Side-chain swaps in a nanobody designed against a GIY-YIG nuclease

The target was a GIY-YIG nuclease family protein from Eubacteriales, possibly a single domain of it: MTERQKQLRDAYKAMKPPMGVYIFECLPTGKAYLGAAQDLRGRMNGTRFKLESGFYPCKSLLADWKQYGSEQFRIEVLETLAYDEKDEARTDYREDLEALRDLIAERYPEHEFLRT

The starting binder was a 118-residue nanobody: QVQLVESGGGLVQAGGSLRLSCAASRSDIDFLLIGWYRQAPGKQRELVADIFQSGNIFYADSVKGRFTIARDNAKNTAYLQMNSLKPEDTAVYYCNAYEYGSLREQLWGQGTQVTVSS

In silico complex, binder last:
Amino acid sequence: MTERQKQLRDAYKAMKPPMGVYIFECLPTGKAYLGAAQDLRGRMNGTRFKLESGFYPCKSLLADWKQYGSEQFRIEVLETLAYDEKDEARTDYREDLEALRDLIAERYPEHEFLRT
Amino acid sequence: QVQLVESGGGLVQAGGSLRLSCAASRSDIDFLLIGWYRQAPGKQRELVADIFQSGNIFYADSVKGRFTIARDNAKNTAYLQMNSLKPEDTAVYYCNAYEYGSLREQLWGQGTQVTVSS
Repeated sequence: MTERQKQLRDAYKAMKPPMGVYIFECLPTGKAYLGAAQDLRGRMNGTRFKLESGFYPCKSLLADWKQYGSEQFRIEVLETLAYDEKDEARTDYREDLEALRDLIAERYPEHEFLRT
Repeated sequence: QVQLVESGGGLVQAGGSLRLSCAASRSDIDFLLIGWYRQAPGKQRELVADIFQSGNIFYADSVKGRFTIARDNAKNTAYLQMNSLKPEDTAVYYCNAYEYGSLREQLWGQGTQVTVSS
């Protein structure tokens, strides 16, 4: 790894994109596909891209996407999680993000988790 | 040590109103999520309403249009206004909260009885 590559990676790690919990809700069925991500925009855009390409690990979501089409989904951020101000070096929030996802899941009687 | 203090329960006739409140015992606590669950005799505890610090609100279908949740972030206090009460709303109502630094640990109040007579 070159010194420039390390510098670019370190600058990216210092970025703090909005993180939190998002939903792909299939409106015709009412089924909620809930995910958590440390980069909400990247994850949600990537998920849409994969679904449009016809391949996504969550087979239930892919099936609903193919059957009803993207316009029949509510796709949005449900809640954000703030970064830890007391530990600016912390880079892994997976446990906190999954806990927030689980709290939000109490609101959706019919749900399935997407991979974090 | 933080405790949740509920108030506002009681006996009311059907069609009446009650207002529940839930306050933290310390004012220096920052809650991400505050809400109410309820448990009727012989039934499982169910989520009634909750509200994030951001103002993001949920209501169970059984209470939509009748109950209103609000919070005062300066006081870390939540309020549940219960209108048009029905006998099926009879339950013990429990305040529940999550702190930002303790998302895996829930805080529970001791519960307040709400009884709705026909």

The site combined a helical stretch of the target, from Asp96 to Arg107, with the strand residues Leu78, Glu79 and Leu81. In the nanobody's CDR2, Phe52 lay against Glu79, Leu100, Ile104 and Arg107. Asp50 formed a salt bridge with Arg107, Phe58 rested on it, and Ser54 and Asn56 supplied hydrogen bonds. The nanobody's Leu33 and Tyr98 met target Leu103, its Leu47 met Glu106, and its own Leu103 met Asp96.

All structures and binding effects were computed, not measured. Residues are numbered sequentially along each chain, without an antibody numbering scheme. Each mutant was compared with the best design up to that point, called the working design.

Mutant 1. Methionine in place of the nanobody's Asn56 was predicted to weaken the interface. The asparagine had hydrogen-bonded to target Arg107 and the backbone of Leu78, whereas methionine only leaned on Leu78 and Ile104. Nanobody Ser54 gained hydrogen bonds to the strand, but Phe52 lost touch with Leu100 and Arg107. Nonpolar contact apparently made a poor substitute for the amide's bonds.

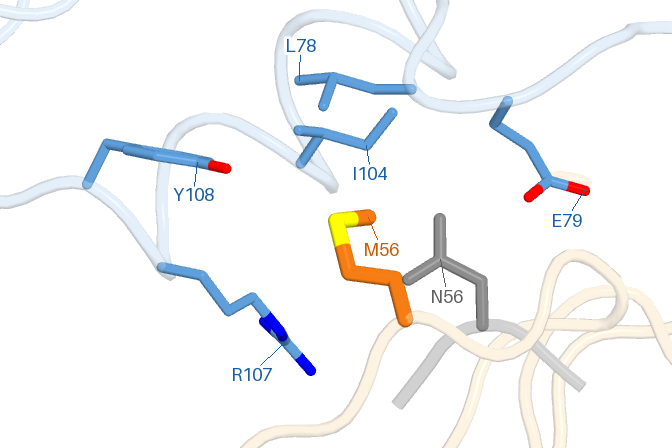
Methionine in place of Asn56 near target Leu78, Ile104 and Arg107, with the old side chain gray, the new one orange and target residues blue. Throughout, dashed lines are the polar contacts of just the one model drawn; the discussion ignores those that don't recur across predictions.

Mutant 2. The variant with tyrosine in place of Asp50 and glutamate in place of Phe58, both in CDR2, showed far poorer predicted binding. No reliable docking emerged. Target Arg107 had been deprived of its salt-bridge partner and its aromatic neighbor at once, so neither swap could be blamed alone.

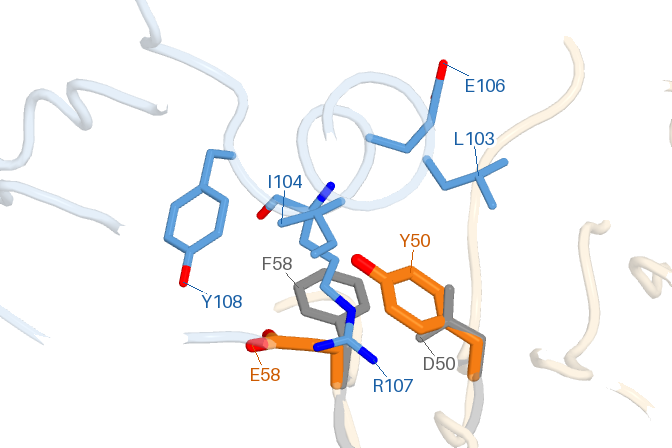
Tyrosine in place of Asp50 and glutamate in place of Phe58, overlaid on the earlier pose near target Glu106 and Arg107.

Mutant 3. The computed effect of aspartate in place of Gln53 and tyrosine in place of Phe58 was favorable. Neither residue at nanobody position 53 touched the target consistently, and Tyr58 kept an aromatic ring against target Arg107. The nanobody's Leu103 moved from target Asp96 to Leu100. These contacts did not reveal which swap helped, and both entered the working design.

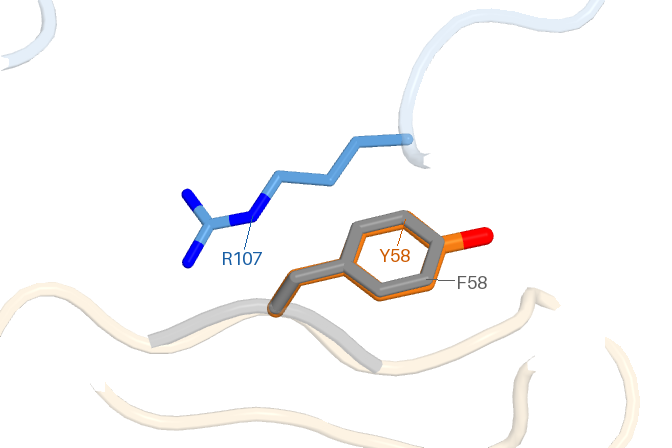
Tyrosine in place of Phe58 beside target Arg107.

Mutant 4. Modelling indicated that aspartate in place of the nanobody's Phe52 greatly weakened the interface. The ring had rested among target Glu79, Leu100, Ile104 and Arg107, and without it the complex could not be placed with confidence. A short carboxylate probably covered the hydrophobic residues poorly and may also have repelled Glu79.

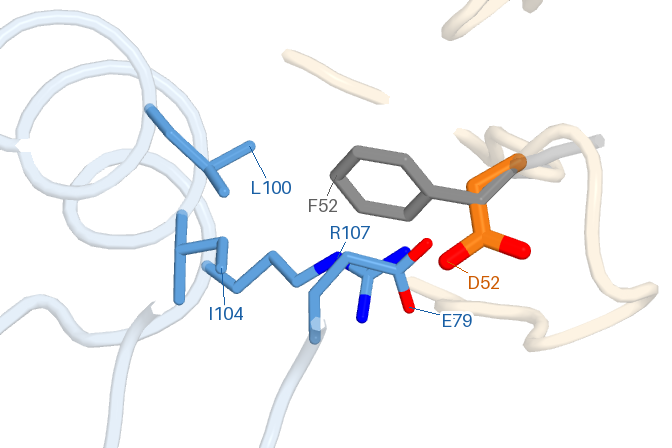
Aspartate in place of Phe52, overlaid on the earlier pose near target Glu79, Leu100, Ile104 and Arg107.

Mutant 5. With glutamate in place of Asp50 and histidine in place of Arg104, the nanobody showed far poorer predicted binding. Asp50 had paired with target Arg107, while Arg104, in CDR3, had formed salt bridges with Glu95 and Asp102 and touched Ala99. The mutant had no dependable binding position. Glutamate keeps the charge but reaches farther, and histidine is shorter than arginine and mostly neutral, so either could have upset the pairing.

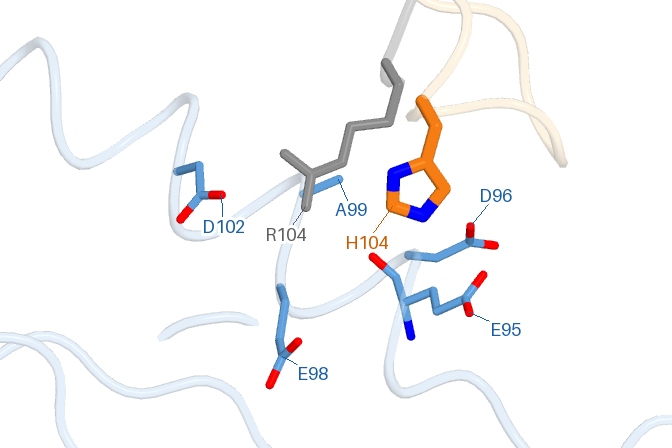
Histidine in place of Arg104 near target Glu95, Ala99 and Asp102.

Mutant 6. The predicted effect of tryptophan in place of Asp50 and glutamate in place of Tyr98 was severely detrimental. The swaps removed the salt bridge to target Arg107 and the CDR3 ring that lay on target Leu103, and the docking became uncertain. Asp50 had been changed only alongside other residues, so its importance was plausible but unproven.

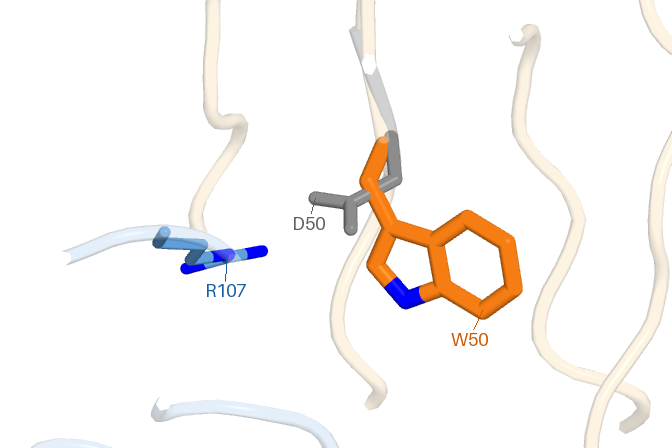
Tryptophan in place of Asp50, overlaid on the earlier pose beside target Arg107.

Mutant 7. According to the model, isoleucine in place of Phe31 in CDR1 strengthened the interface. Neither side chain made lasting contact with the target. The only new feature was that nanobody Asp53 approached target Glu79, a meeting of like charges that would not explain a gain. The benefit may have come indirectly through loop shape, and Ile31 joined the working design.

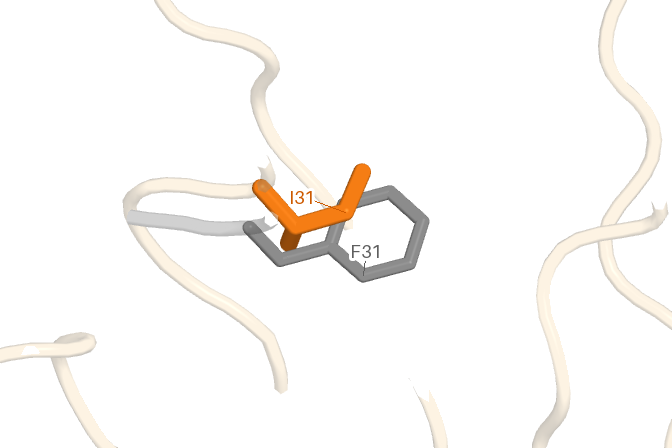
Isoleucine in place of Phe31, with no target residue near enough to draw.

Mutant 8. The variant with glutamine in place of Asn56 showed far poorer computed binding. In the working design, this CDR2 asparagine hydrogen-bonded to target Glu79, Arg107 and the Leu78 backbone, and its own backbone also bonded to Arg107. Glutamine retained only a link to Arg107. One extra methylene seemed enough to carry the same amide out of register with the strand.

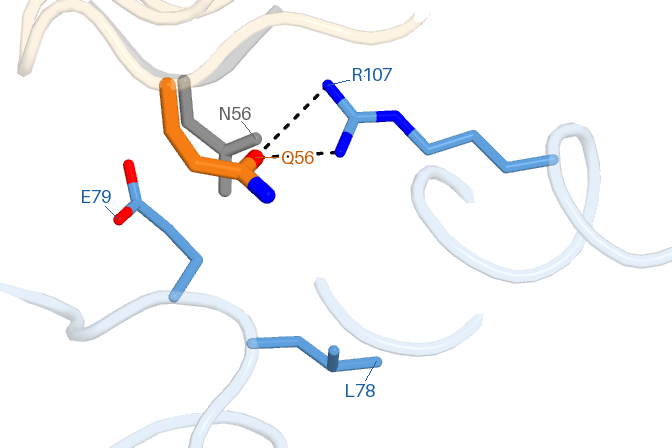
Glutamine in place of Asn56 near target Leu78, Glu79 and Arg107.

Mutant 9. The modelled effect of histidine in place of Phe52 was strongly detrimental. Histidine still touched target Glu79 and hydrogen-bonded to the Thr80 backbone, but it left Leu100, Ile104 and Arg107. The nanobody shifted, making new contacts through Tyr37, Tyr98 and Tyr100 while Ser54 and Asn56 lost bonds to the strand. A smaller, more polar ring apparently could not hold the hydrophobic patch.

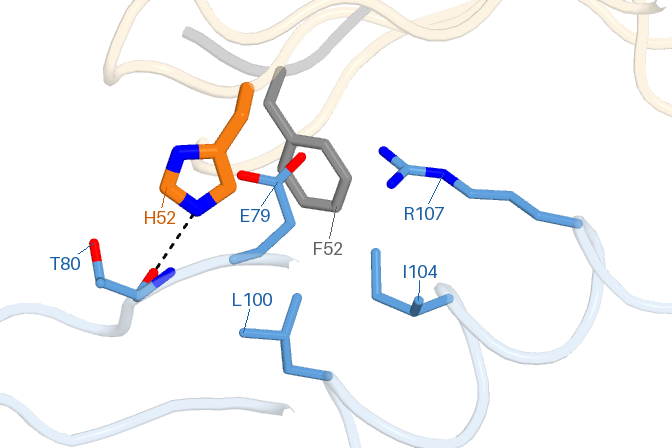
Histidine in place of Phe52 near target Glu79, Thr80, Leu100 and Ile104.

Mutant 10. Glutamine in place of the nanobody's Tyr58 was predicted to weaken the interface. It still lay against target Arg107, but framework Leu47 parted from Glu106 and Arg107, and the Asn56 backbone lost its bond to Arg107. Nanobody Tyr100 newly reached target Leu81. A flat ring probably supported the arginine and the surrounding contacts better than a flexible amide did.

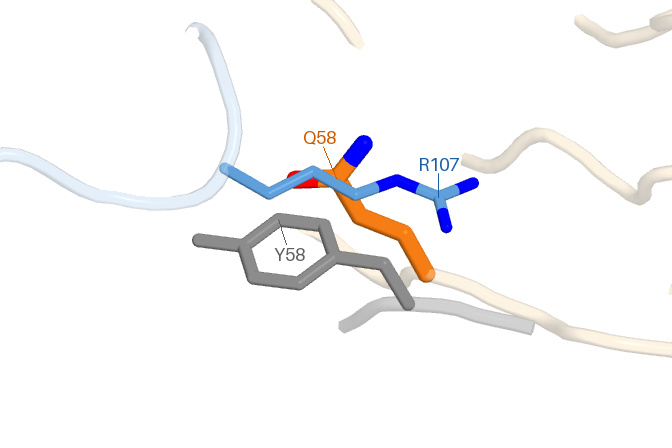
Glutamine in place of Tyr58 beside target Arg107.

Mutant 11. The nanobody with tyrosine in place of Asn56 showed far poorer predicted binding. The compact amide that had linked target Leu78, Glu79 and Arg107 was gone, and no trustworthy arrangement of the complex was found. The ring was probably too bulky to reproduce those bonds.

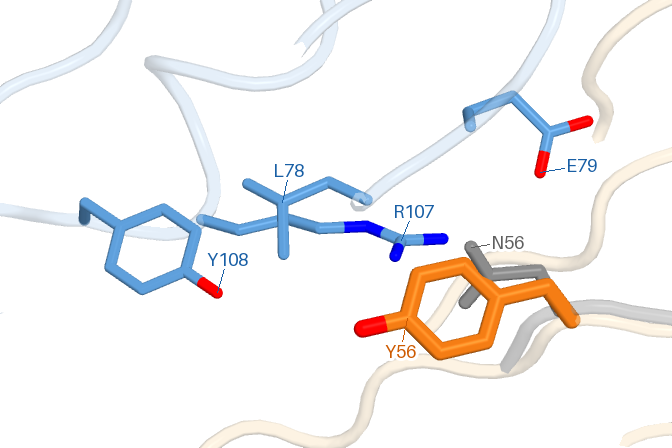
Tyrosine in place of Asn56, overlaid on the earlier pose near target Leu78, Glu79 and Arg107.

Mutant 12. The computed effect of arginine in place of Asn56 was highly detrimental. The new residue kept a hydrogen bond to the target's Leu78 backbone, lay along the strand and formed a salt bridge with Glu79. However, it made no bond to target Arg107, which also lost contact with nanobody Leu47. Every replacement tried here was larger than asparagine, and none tied the strand to Arg107, which may explain why each fared worse.

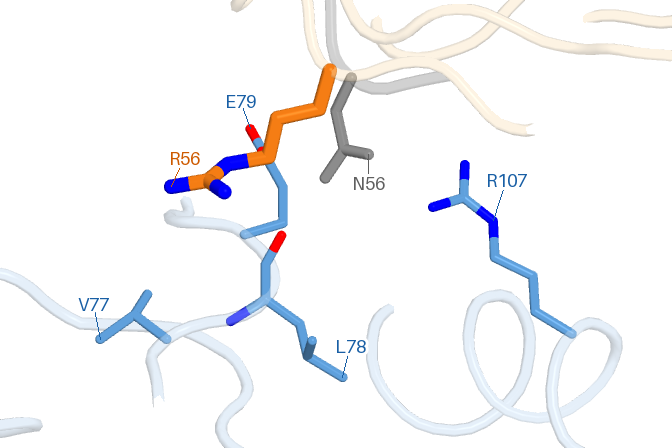
Arginine in place of Asn56 near target Leu78, Glu79 and Arg107.

Mutant 13. The model indicated that aspartate in place of Leu33 in CDR1 greatly weakened the interface. The leucine had rested against target Leu103, and the mutant could not be docked with any certainty. Burying a carboxylate against a hydrocarbon side chain costs it water without supplying a partner, a likely cause of the loss.

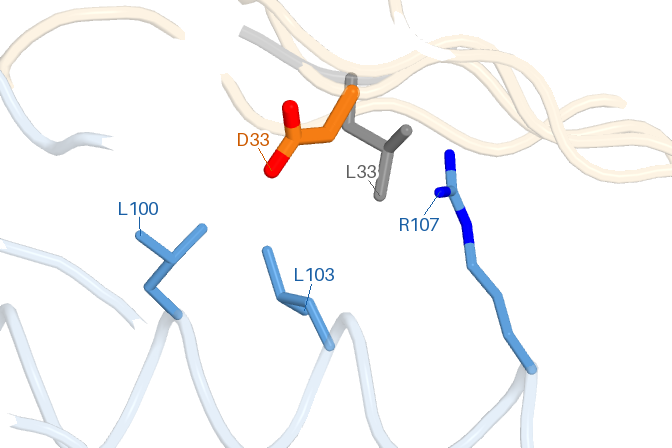
Aspartate in place of Leu33, overlaid on the earlier pose near target Leu100, Leu103 and Arg107.

Mutant 14. The variant with methionine in place of Ile34 in CDR1 and serine in place of Gln106 in CDR3 showed better predicted binding. Neither position engaged the target steadily before or after. The contacts therefore offered no explanation, and the credit could not be divided. Both swaps passed into the working design.

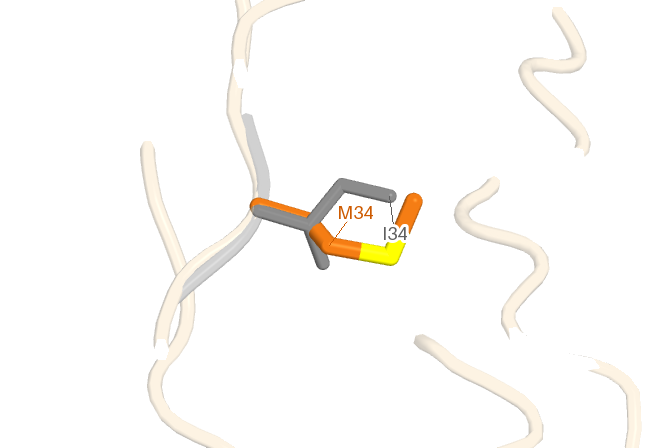
Methionine in place of Ile34, with no target residue near enough to draw.

Mutant 15. The predicted effect of serine in place of Phe52 was sharply detrimental. Serine hydrogen-bonded to target Glu79 but abandoned Leu100, Ile104 and Arg107. Nanobody Leu33 and Leu47 also lost their hold on the helix, while Asn56 and Tyr100 gained contacts around the strand. Like aspartate and histidine, serine seemed to lack the broad nonpolar face needed here.

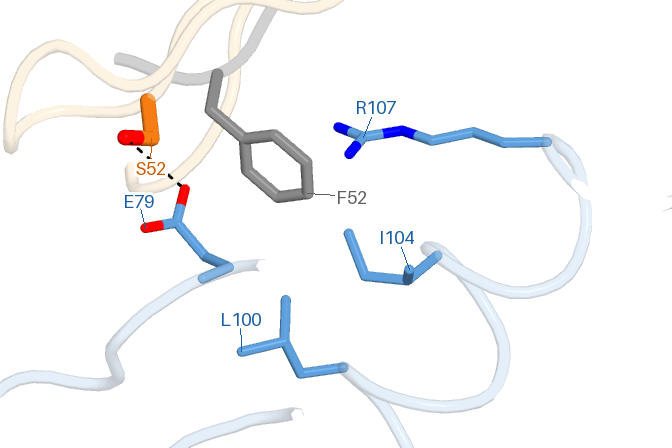
Serine in place of Phe52 near target Glu79, Leu100, Ile104 and Arg107.

Mutant 16. In the model, lysine in place of Ser54 left the interface about as strong as before. This CDR2 position traded a hydrogen bond to target Glu79 for bonds to the side chain and backbone of Thr80. One polar attachment apparently stood in for the other, and the working design kept its serine.

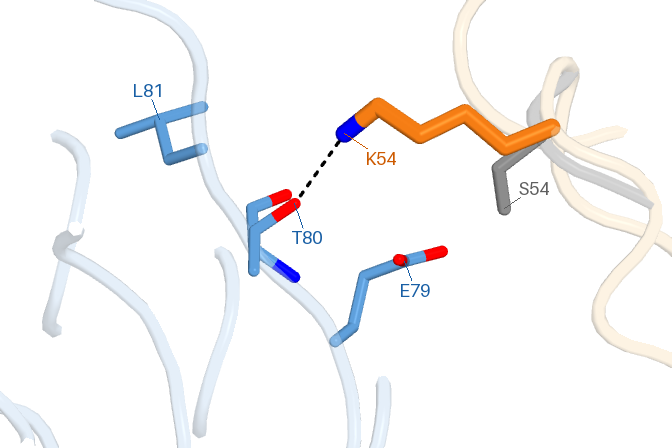
Lysine in place of Ser54 near target Glu79, Thr80 and Leu81.

The best design was mutant 14, which carried Ile31, Met34, Asp53, Tyr58 and Ser106. It was modelled with a confident interface and predicted to bind far better than the starting nanobody.

Its sequence was: QVQLVESGGGLVQAGGSLRLSCAASRSDIDILLMGWYRQAPGKQRELVADIFDSGNIYYADSVKGRFTIARDNAKNTAYLQMNSLKPEDTAVYYCNAYEYGSLRESLWGQGTQVTVSS

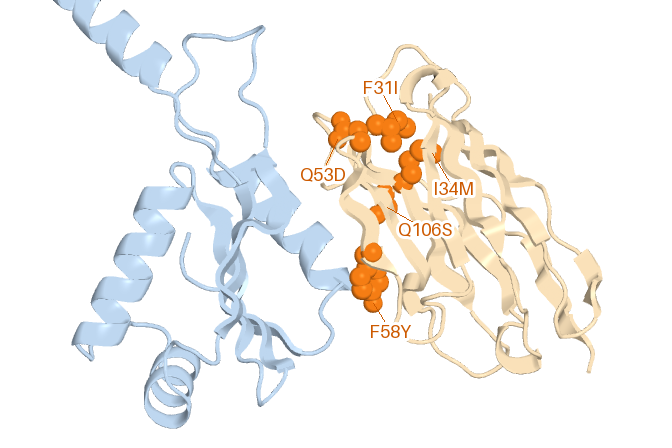
The final complex, with the target pale blue, the nanobody pale orange and side chains that differ from the start as orange spheres.

Against this target, the predictions favored a binder that covered the hydrophobic face of the helix and linked Arg107 to the neighboring strand. The clearest preferences were phenylalanine at nanobody position 52, over target Leu100 and Ile104, and asparagine at 56, bonding to Leu78, Glu79 and Arg107. Position 33 suited a nonpolar residue against target Leu103, and position 58 an aromatic ring against Arg107. Nanobody Asp50 and Arg104, which met opposite charges, and Tyr98, which met target Leu103, also seemed worth keeping, although none was tested alone.

Position 54 accepted either serine or lysine, and the gains all came from mutants that preserved the central contacts while changing residues with little direct hold on the target. The predictions argued against smaller polar residues at 52, larger residues at 56 and a negative charge at 33, even where a swap at 52 or 56 offered a new hydrogen bond or salt bridge.